# Nanobody mutations against a flavodoxin-like domain

Target, a flavodoxin-like domain-containing protein from Atribacterota: MRVAFVYLGKDKALQQSTRYMINAFEKSGHTVKAIEIEDVSSPINLRPYDVIFIGASVVSAFGGKISPEVVNFLKGVAGMEGKKTVAYVRPSLFGTDKALRRLMANMESSGAFVTDFQAIKSDRDAQLLLERQLKKG

Starting nanobody: QVKLQESGGGLVQPGGSLRLSCASSVPVSSFNVMGWYRQAPGKQRELVAGIGRRRGTYYADSVKGRFTISRDDAKNTVFLQMNSLTTEDTAVYYCNAKRLVSGRFVDYWGQGTQVTVSS

A model of the two together, with the target as the first chain:
Amino acid sequence: MRVAFVYLGKDKALQQSTRYMINAFEKSGHTVKAIEIEDVSSPINLRPYDVIFIGASVVSAFGGKISPEVVNFLKGVAGMEGKKTVAYVRPSLFGTDKALRRLMANMESSGAFVTDFQAIKSDRDAQLLLERQLKKG
Amino acid sequence: QVKLQESGGGLVQPGGSLRLSCASSVPVSSFNVMGWYRQAPGKQRELVAGIGRRRGTYYADSVKGRFTISRDDAKNTVFLQMNSLTTEDTAVYYCNAKRLVSGRFVDYWGQGTQVTVSS
């Protein structure tokens, strides 16, 4: 598969979890593109990828607000209509479920199909998502 | 107790059509995503079609233009219309639903319905 990971690079915990998952996909023989949102200066087209992972940070203690950079990226991105996608967040103390639902809603508004979702606090949470996404029949 | 029950499978000739139904014991609007998976003998289970909470759809490349997923909230049912069937579509078809519950992913599966496309 050709897999893209789009995430906020300035959140180092999110970056570390993202790199952990990228390494697992590459080790399994997939081609992976890492896209740090800070490096995106113009609209990009994600149509060439088979699966797109979108990572966000919870930026409020309550209410489940997610990184505005991720929301703005999703408003401008092309190639998301009918695309298979996965949502993940670095959680906060509260509001993690609201943040995941908000991220998924923004992804769906871009036209994407969100097939899976996970709050990732540690490598174990990343492993749970990887088991579902790299599962062999 | 969440239960998903598939129906509408059977034997059909190539070029024929079938409509699969997945009845839910709870409102289908309570799920974050629903979909149809299939598994042919000796193959991995694959996602065939999905429908999101906001009714956005996904189709595997092998079925695009031939299959249509839809959701009827009043009937608590998700459908898969399968047209122009080929022998490669022969599989057990499973209904699936996913829900975010108290910070975790919860996955629900039906028991499956056999679809056989035979010349």

In the starting model, the binder's CDR1 and CDR3 met target Phe113 and Phe117, on a segment running from a loop into a strand. CDR2 and CDR3 also reached a target helix bearing Asp97, Arg101 and Glu108. Numbering is sequential along each chain.

All structures and binding outcomes here were computed by a prediction model, and none was measured in an assay. Each candidate was compared with the baseline, the best design up to that point.

## V33I/R55E

V33I/R55E lowered predicted affinity. Binder Ile33 extended valine's contact with target Phe113 to Thr115 and Phe117. Binder Glu55, like arginine, only grazed target Glu108, but the charge reversal may have been unfavorable near that acid.

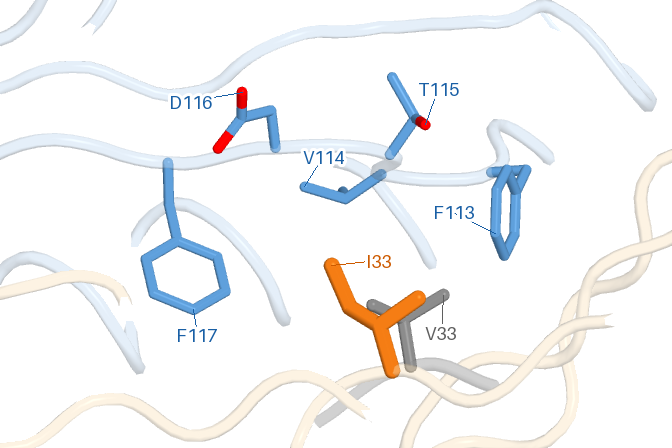
V33I beside target Phe113, Thr115 and Phe117, with the old side chain gray, the new one orange and target residues blue. Only one of the repeated predictions is pictured each time, with dashes for its possible hydrogen bonds; the text counts only contacts that most of the models share.

## S102H/G103N

S102H/G103N was inferior by the score. Both binder positions kept their backbone hydrogen bonds to target Asp97, while Asn103 also bonded to its backbone and touched target Thr96. These contacts did not explain the decline.

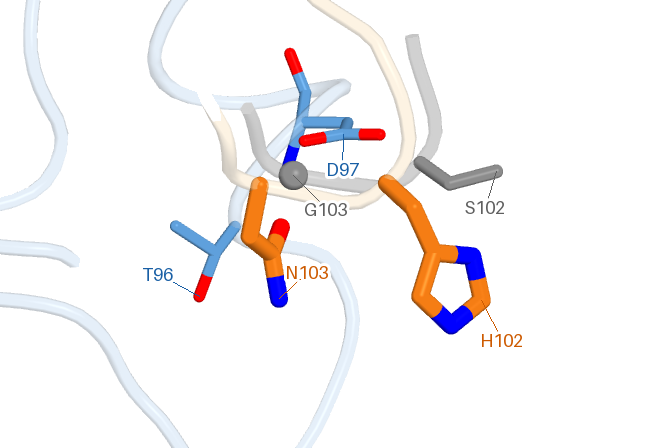
G103N and S102H near target Thr96 and Asp97.

## G50E/F105L

Predicted affinity fell sharply with G50E/F105L. Binder Leu105 retained phenylalanine's contacts, whereas Glu50 pressed on target Phe113, which glycine had only brushed. A carboxylate against this nonpolar ring was plausibly costly. Binder Lys98 also lost contact with target Phe117.

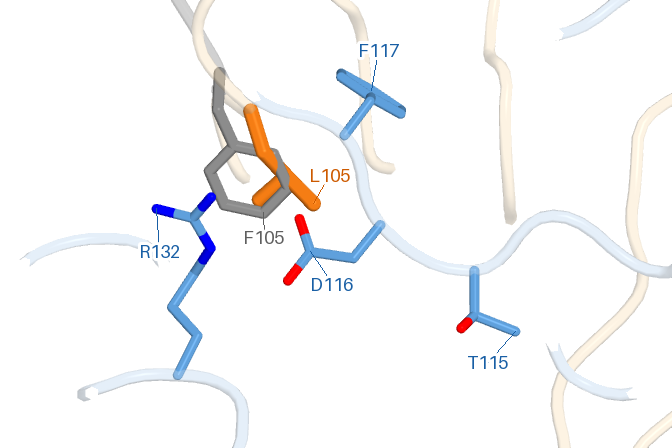
F105L near target Asp116, Phe117 and Arg132.

## R53A/S102G/R104S

R53A/S102G/R104S was expected to enhance affinity and became the baseline. Binder Ala53 removed a positive charge near target Arg101, probably easing repulsion. In CDR3, Gly102 kept the backbone bond to target Asp97, and Ser104 hydrogen-bonded to target Gln118, where arginine had lacked a stable partner. The binder's Gly103 backbone also engaged Gln118.

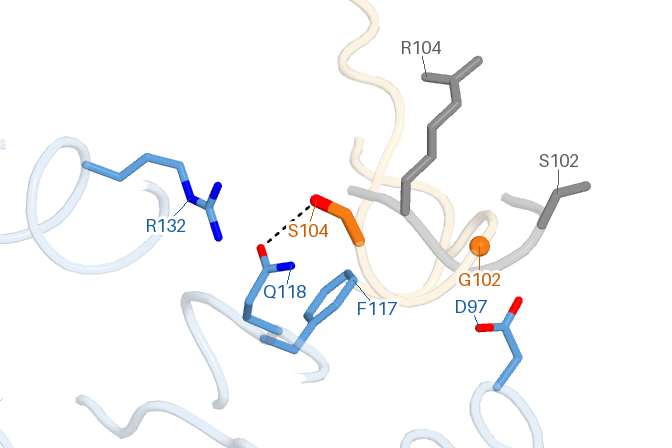
R104S and S102G near target Asp97 and Gln118.

## I51L/R55Y/G102S

I51L/R55Y/G102S left predicted affinity about level, and the baseline stood. Binder positions 51 and 55 remained marginal to target Phe113 and Glu108, respectively. Restoring binder Ser102 preserved the backbone bond to target Asp97.

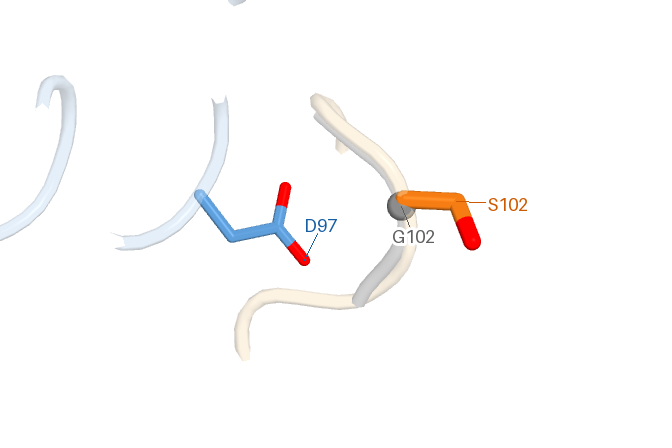
G102S beside target Asp97.

## T57N/V101Y

T57N/V101Y was comparable by the score and was not adopted. Binder Asn57 lost threonine's faint contact with target Phe113, and Tyr101, like valine, scarcely reached target Asp97. Binder Arg54 lost its backbone bond to target Glu108 without evident cost.

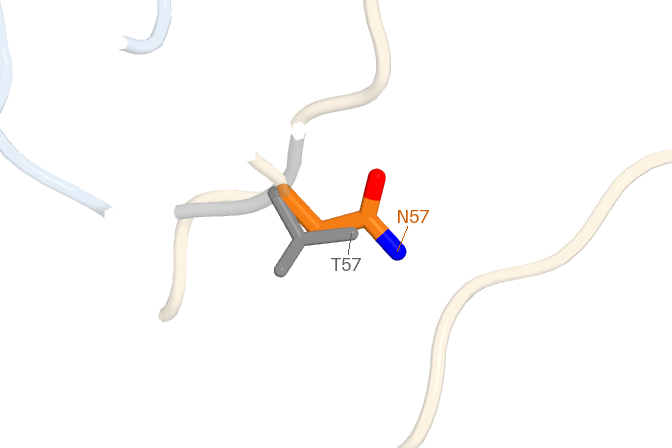
T57N, with no target residue close enough to be drawn.

## G50V/I51M/G52K

G50V/I51M/G52K was far inferior by the score. The model could not place this binder reliably, so its contacts were unknown. Both replaced CDR2 glycines had lain near target Phe113, and added bulk may have disturbed the fit or the loop's shape.

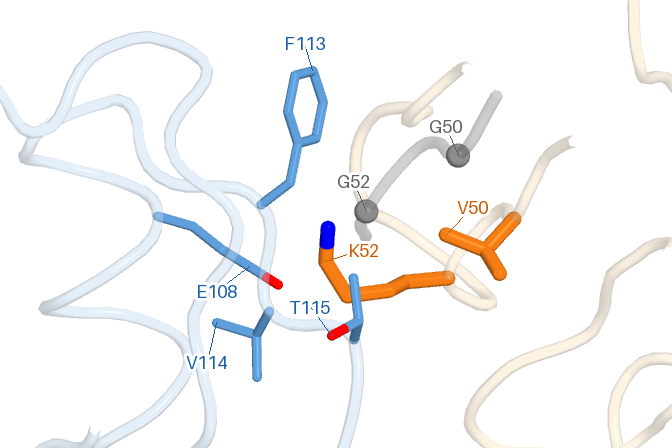
G52K and G50V with target Glu108 and Phe113.

## M34L/G102S

Predicted affinity was essentially unchanged by M34L/G102S, which was set aside. Binder Leu34, like methionine, skimmed target Phe113, and Ser102 again bonded to target Asp97 through its backbone. Serine's repeated tolerance suggested that the earlier gain owed more to R53A or R104S than to S102G.

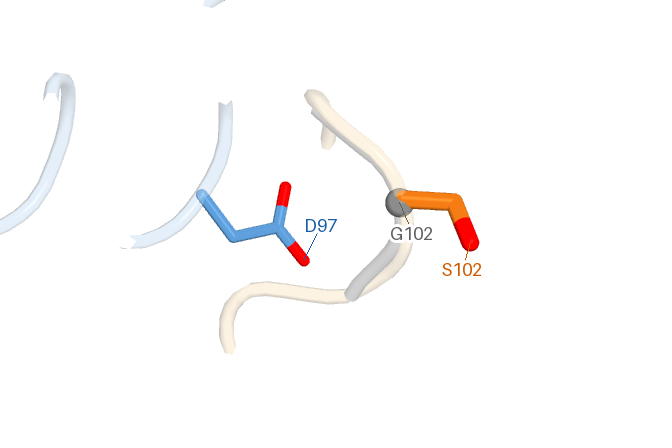
G102S next to target Asp97.

## A53V/F105I

A53V/F105I was expected to make little difference to affinity and was not retained. Binder Val53 stayed peripheral to target Glu108. Binder Ile105 kept target Phe117 while exchanging Arg132 for Asp116, suggesting that this position did not require an aromatic ring.

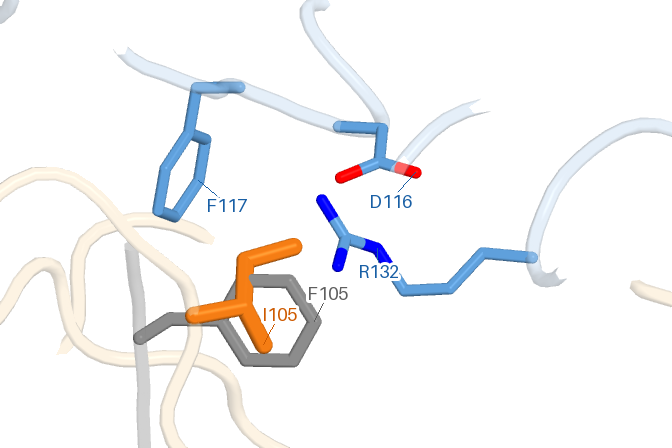
F105I near target Asp116, Phe117 and Arg132.

## N32T/D107E

With N32T/D107E, predicted affinity was higher, giving a new baseline. Binder Thr32 retained target Phe117 and added Met104, nonpolar neighbors that plausibly suited its methyl group. Binder Lys98 gained a hydrogen bond to the target's Thr115 backbone. Neither acid at binder position 107 held a lasting target contact, although an indirect effect remained possible.

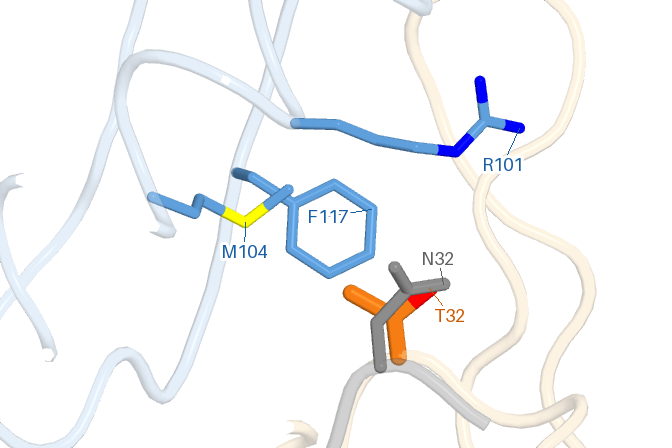
N32T beside target Met104 and Phe117.

## G50F/R54E/F105N

G50F/R54E/F105N was expected to reduce affinity. Binder Glu54 forfeited arginine's salt bridge with target Glu108, pairing like charges instead. Binder Phe50 covered target Phe113, Val114 and Thr115, while binder Val33 shifted from Phe113 to Phe117. Binder Asn105 gained a hydrogen bond to target Asp116, but neighboring Ser104 lost its bond to target Gln118. The added contacts apparently did not offset the losses.

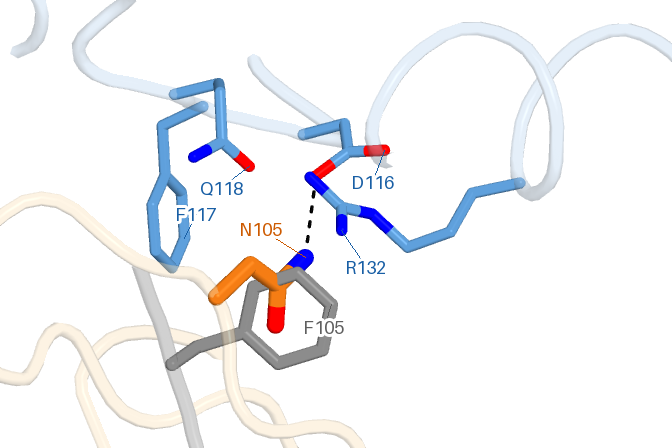
F105N near target Asp116, Phe117 and Gln118.

## T32V/G56A/F105P

T32V/G56A/F105P was superior by the score and was carried forward. Binder Val32 kept target Met104 and Phe117 with a fully nonpolar side chain. Binder Ala56 settled against target Glu108, where glycine had made only slight contact, and the backbones of Ala56 and Ala53 now hydrogen-bonded to that acid. Binder Pro105 preserved contact with target Phe117 and Arg132, perhaps while stiffening CDR3. The separate contributions were unresolved.

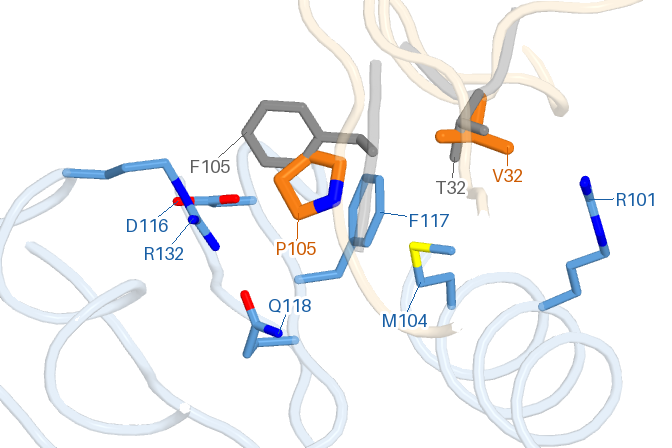
F105P and T32V near target Met104, Phe117 and Arg132.

## G52P/Y58E/S104D

Predicted affinity was much lower for G52P/Y58E/S104D. Binder Pro52 pressed on target Glu108 and Phe113, and binder Ala53 and Ala56 lost their bonds to Glu108, consistent with a distorted CDR2. Binder Glu58 lost tyrosine's contact with target Lys84 and put a charge against Phe113. Binder Asp104 still bonded to target Gln118 but lay near Asp125, a likely source of repulsion.

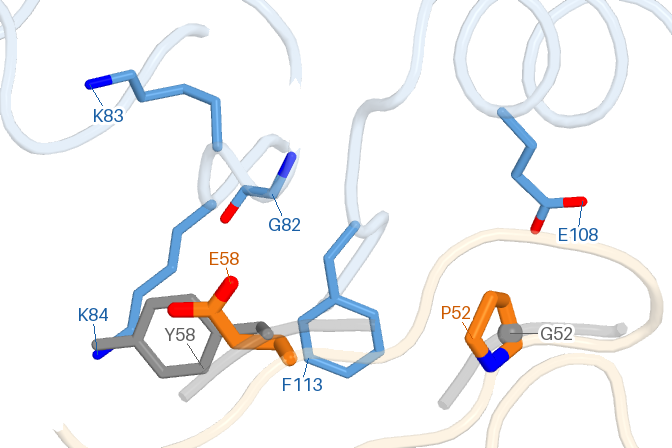
Y58E and G52P near target Lys84, Glu108 and Phe113.

## K98T/P105V

K98T/P105V reduced predicted affinity. Binder Lys98 had bonded to the target's Thr115 backbone, formed a salt bridge with Asp116 and rested on Phe117. Short, uncharged threonine kept only a trace of the last contact. Binder Val105 matched proline's contacts, making the lysine's removal the likelier cause.

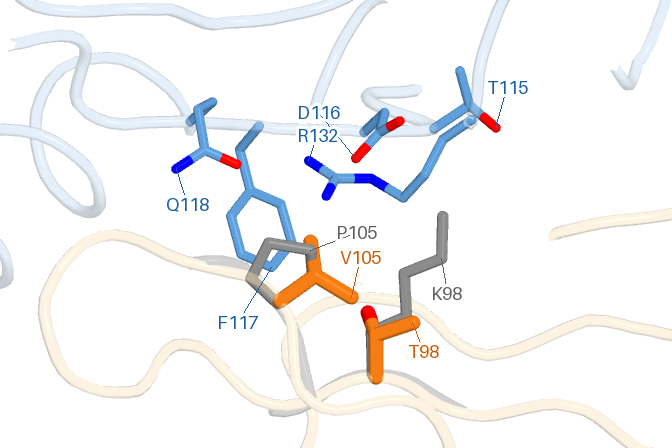
P105V and K98T near target Thr115, Asp116, Phe117 and Arg132.

## A56K/L100N/G103I

By the score, A56K/L100N/G103I was inferior. Binder Leu100 had nestled among target Asp97, Leu100, Arg101 and Phe117, whereas polar asparagine retained only Phe117. Binder Ile103 kept the backbone pairing with target Ala119 but lost glycine's bonds to Asp97 and Gln118. Despite its complementary charge, binder Lys56 formed no salt bridge with target Glu108 and lost alanine's backbone bond.

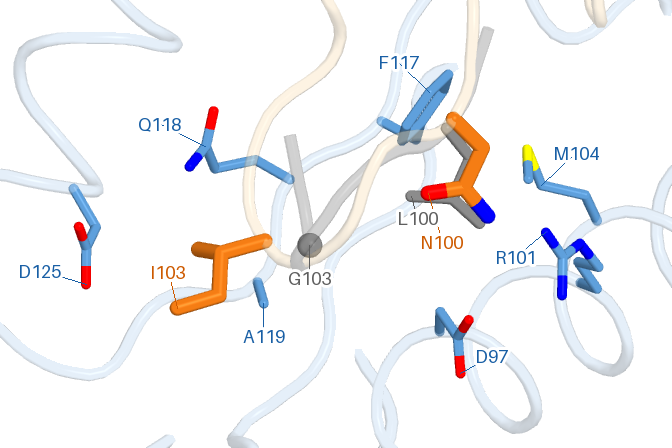
G103I and L100N near target Asp97, Phe117, Gln118 and Ala119.

## V33I/G102N

V33I/G102N gave similar predicted affinity and did not replace the baseline. Binder Ile33 added target Val114 and Thr115, while binder Lys98 lost target Phe117. Binder Asn102 kept the backbone bond to target Asp97. Isoleucine's tolerance here hinted that R55E had caused the first candidate's decline, although the backgrounds differed.

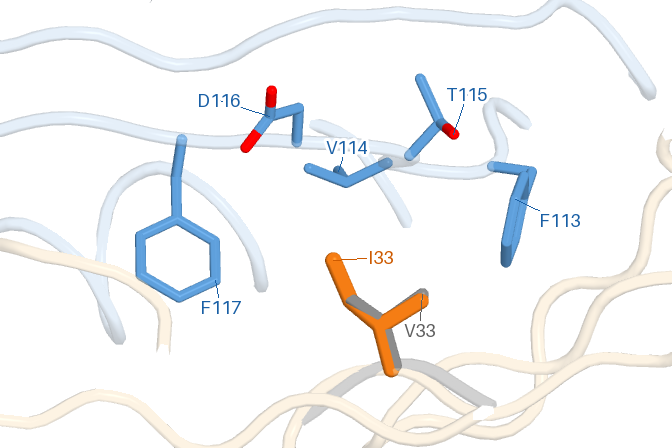
V33I beside target Phe113, Val114, Thr115 and Phe117.

## Final design and target preferences

The best design was the T32V/G56A/F105P candidate, which differed from the start by N32V/R53A/G56A/S102G/R104S/F105P/D107E. It was far superior to the start by the score, and its interface was predicted with confidence.

Final nanobody: QVKLQESGGGLVQPGGSLRLSCASSVPVSSFVVMGWYRQAPGKQRELVAGIGARRATYYADSVKGRFTISRDDAKNTVFLQMNSLTTEDTAVYYCNAKRLVGGSPVEYWGQGTQVTVSS

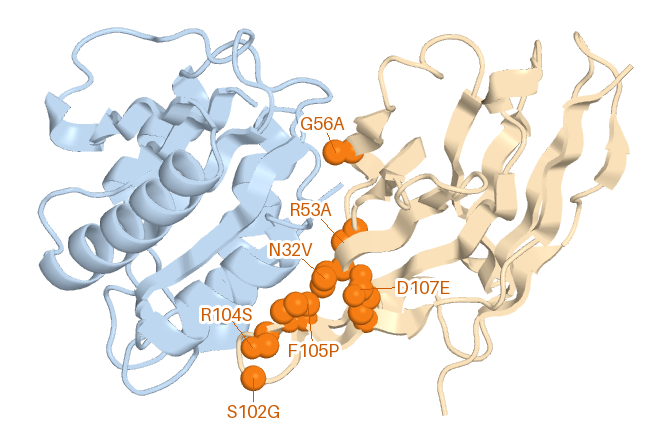
The final complex, with the target pale blue, the binder pale orange and side chains that differ from the start as orange spheres.

The predictions favored nonpolar cover over target Phe113, Phe117 and Met104, supplied by binder Val32, Val33, Tyr58, Leu100 and Pro105. They also favored a long, positive side chain at binder position 98, reaching target Thr115 and Asp116.

Small binder residues appeared to suit the polar contacts. Ala53 and Ala56 offered their backbones to target Glu108, beside binder Arg54. Binder Gly103 bonded to target Asp97, Gln118 and Ala119, and Ser104 to Gln118. Binder position 102 bonded through its backbone and accepted glycine, serine or asparagine.

The predictions argued against replacing binder Gly50, Gly52 or Gly103, and against removing Lys98 or Leu100. They also disfavored acids near target Glu108, Phe113 or Asp125, and a positive charge near Arg101. Because mutations were always tested in groups, these preferences for individual positions remained inferences.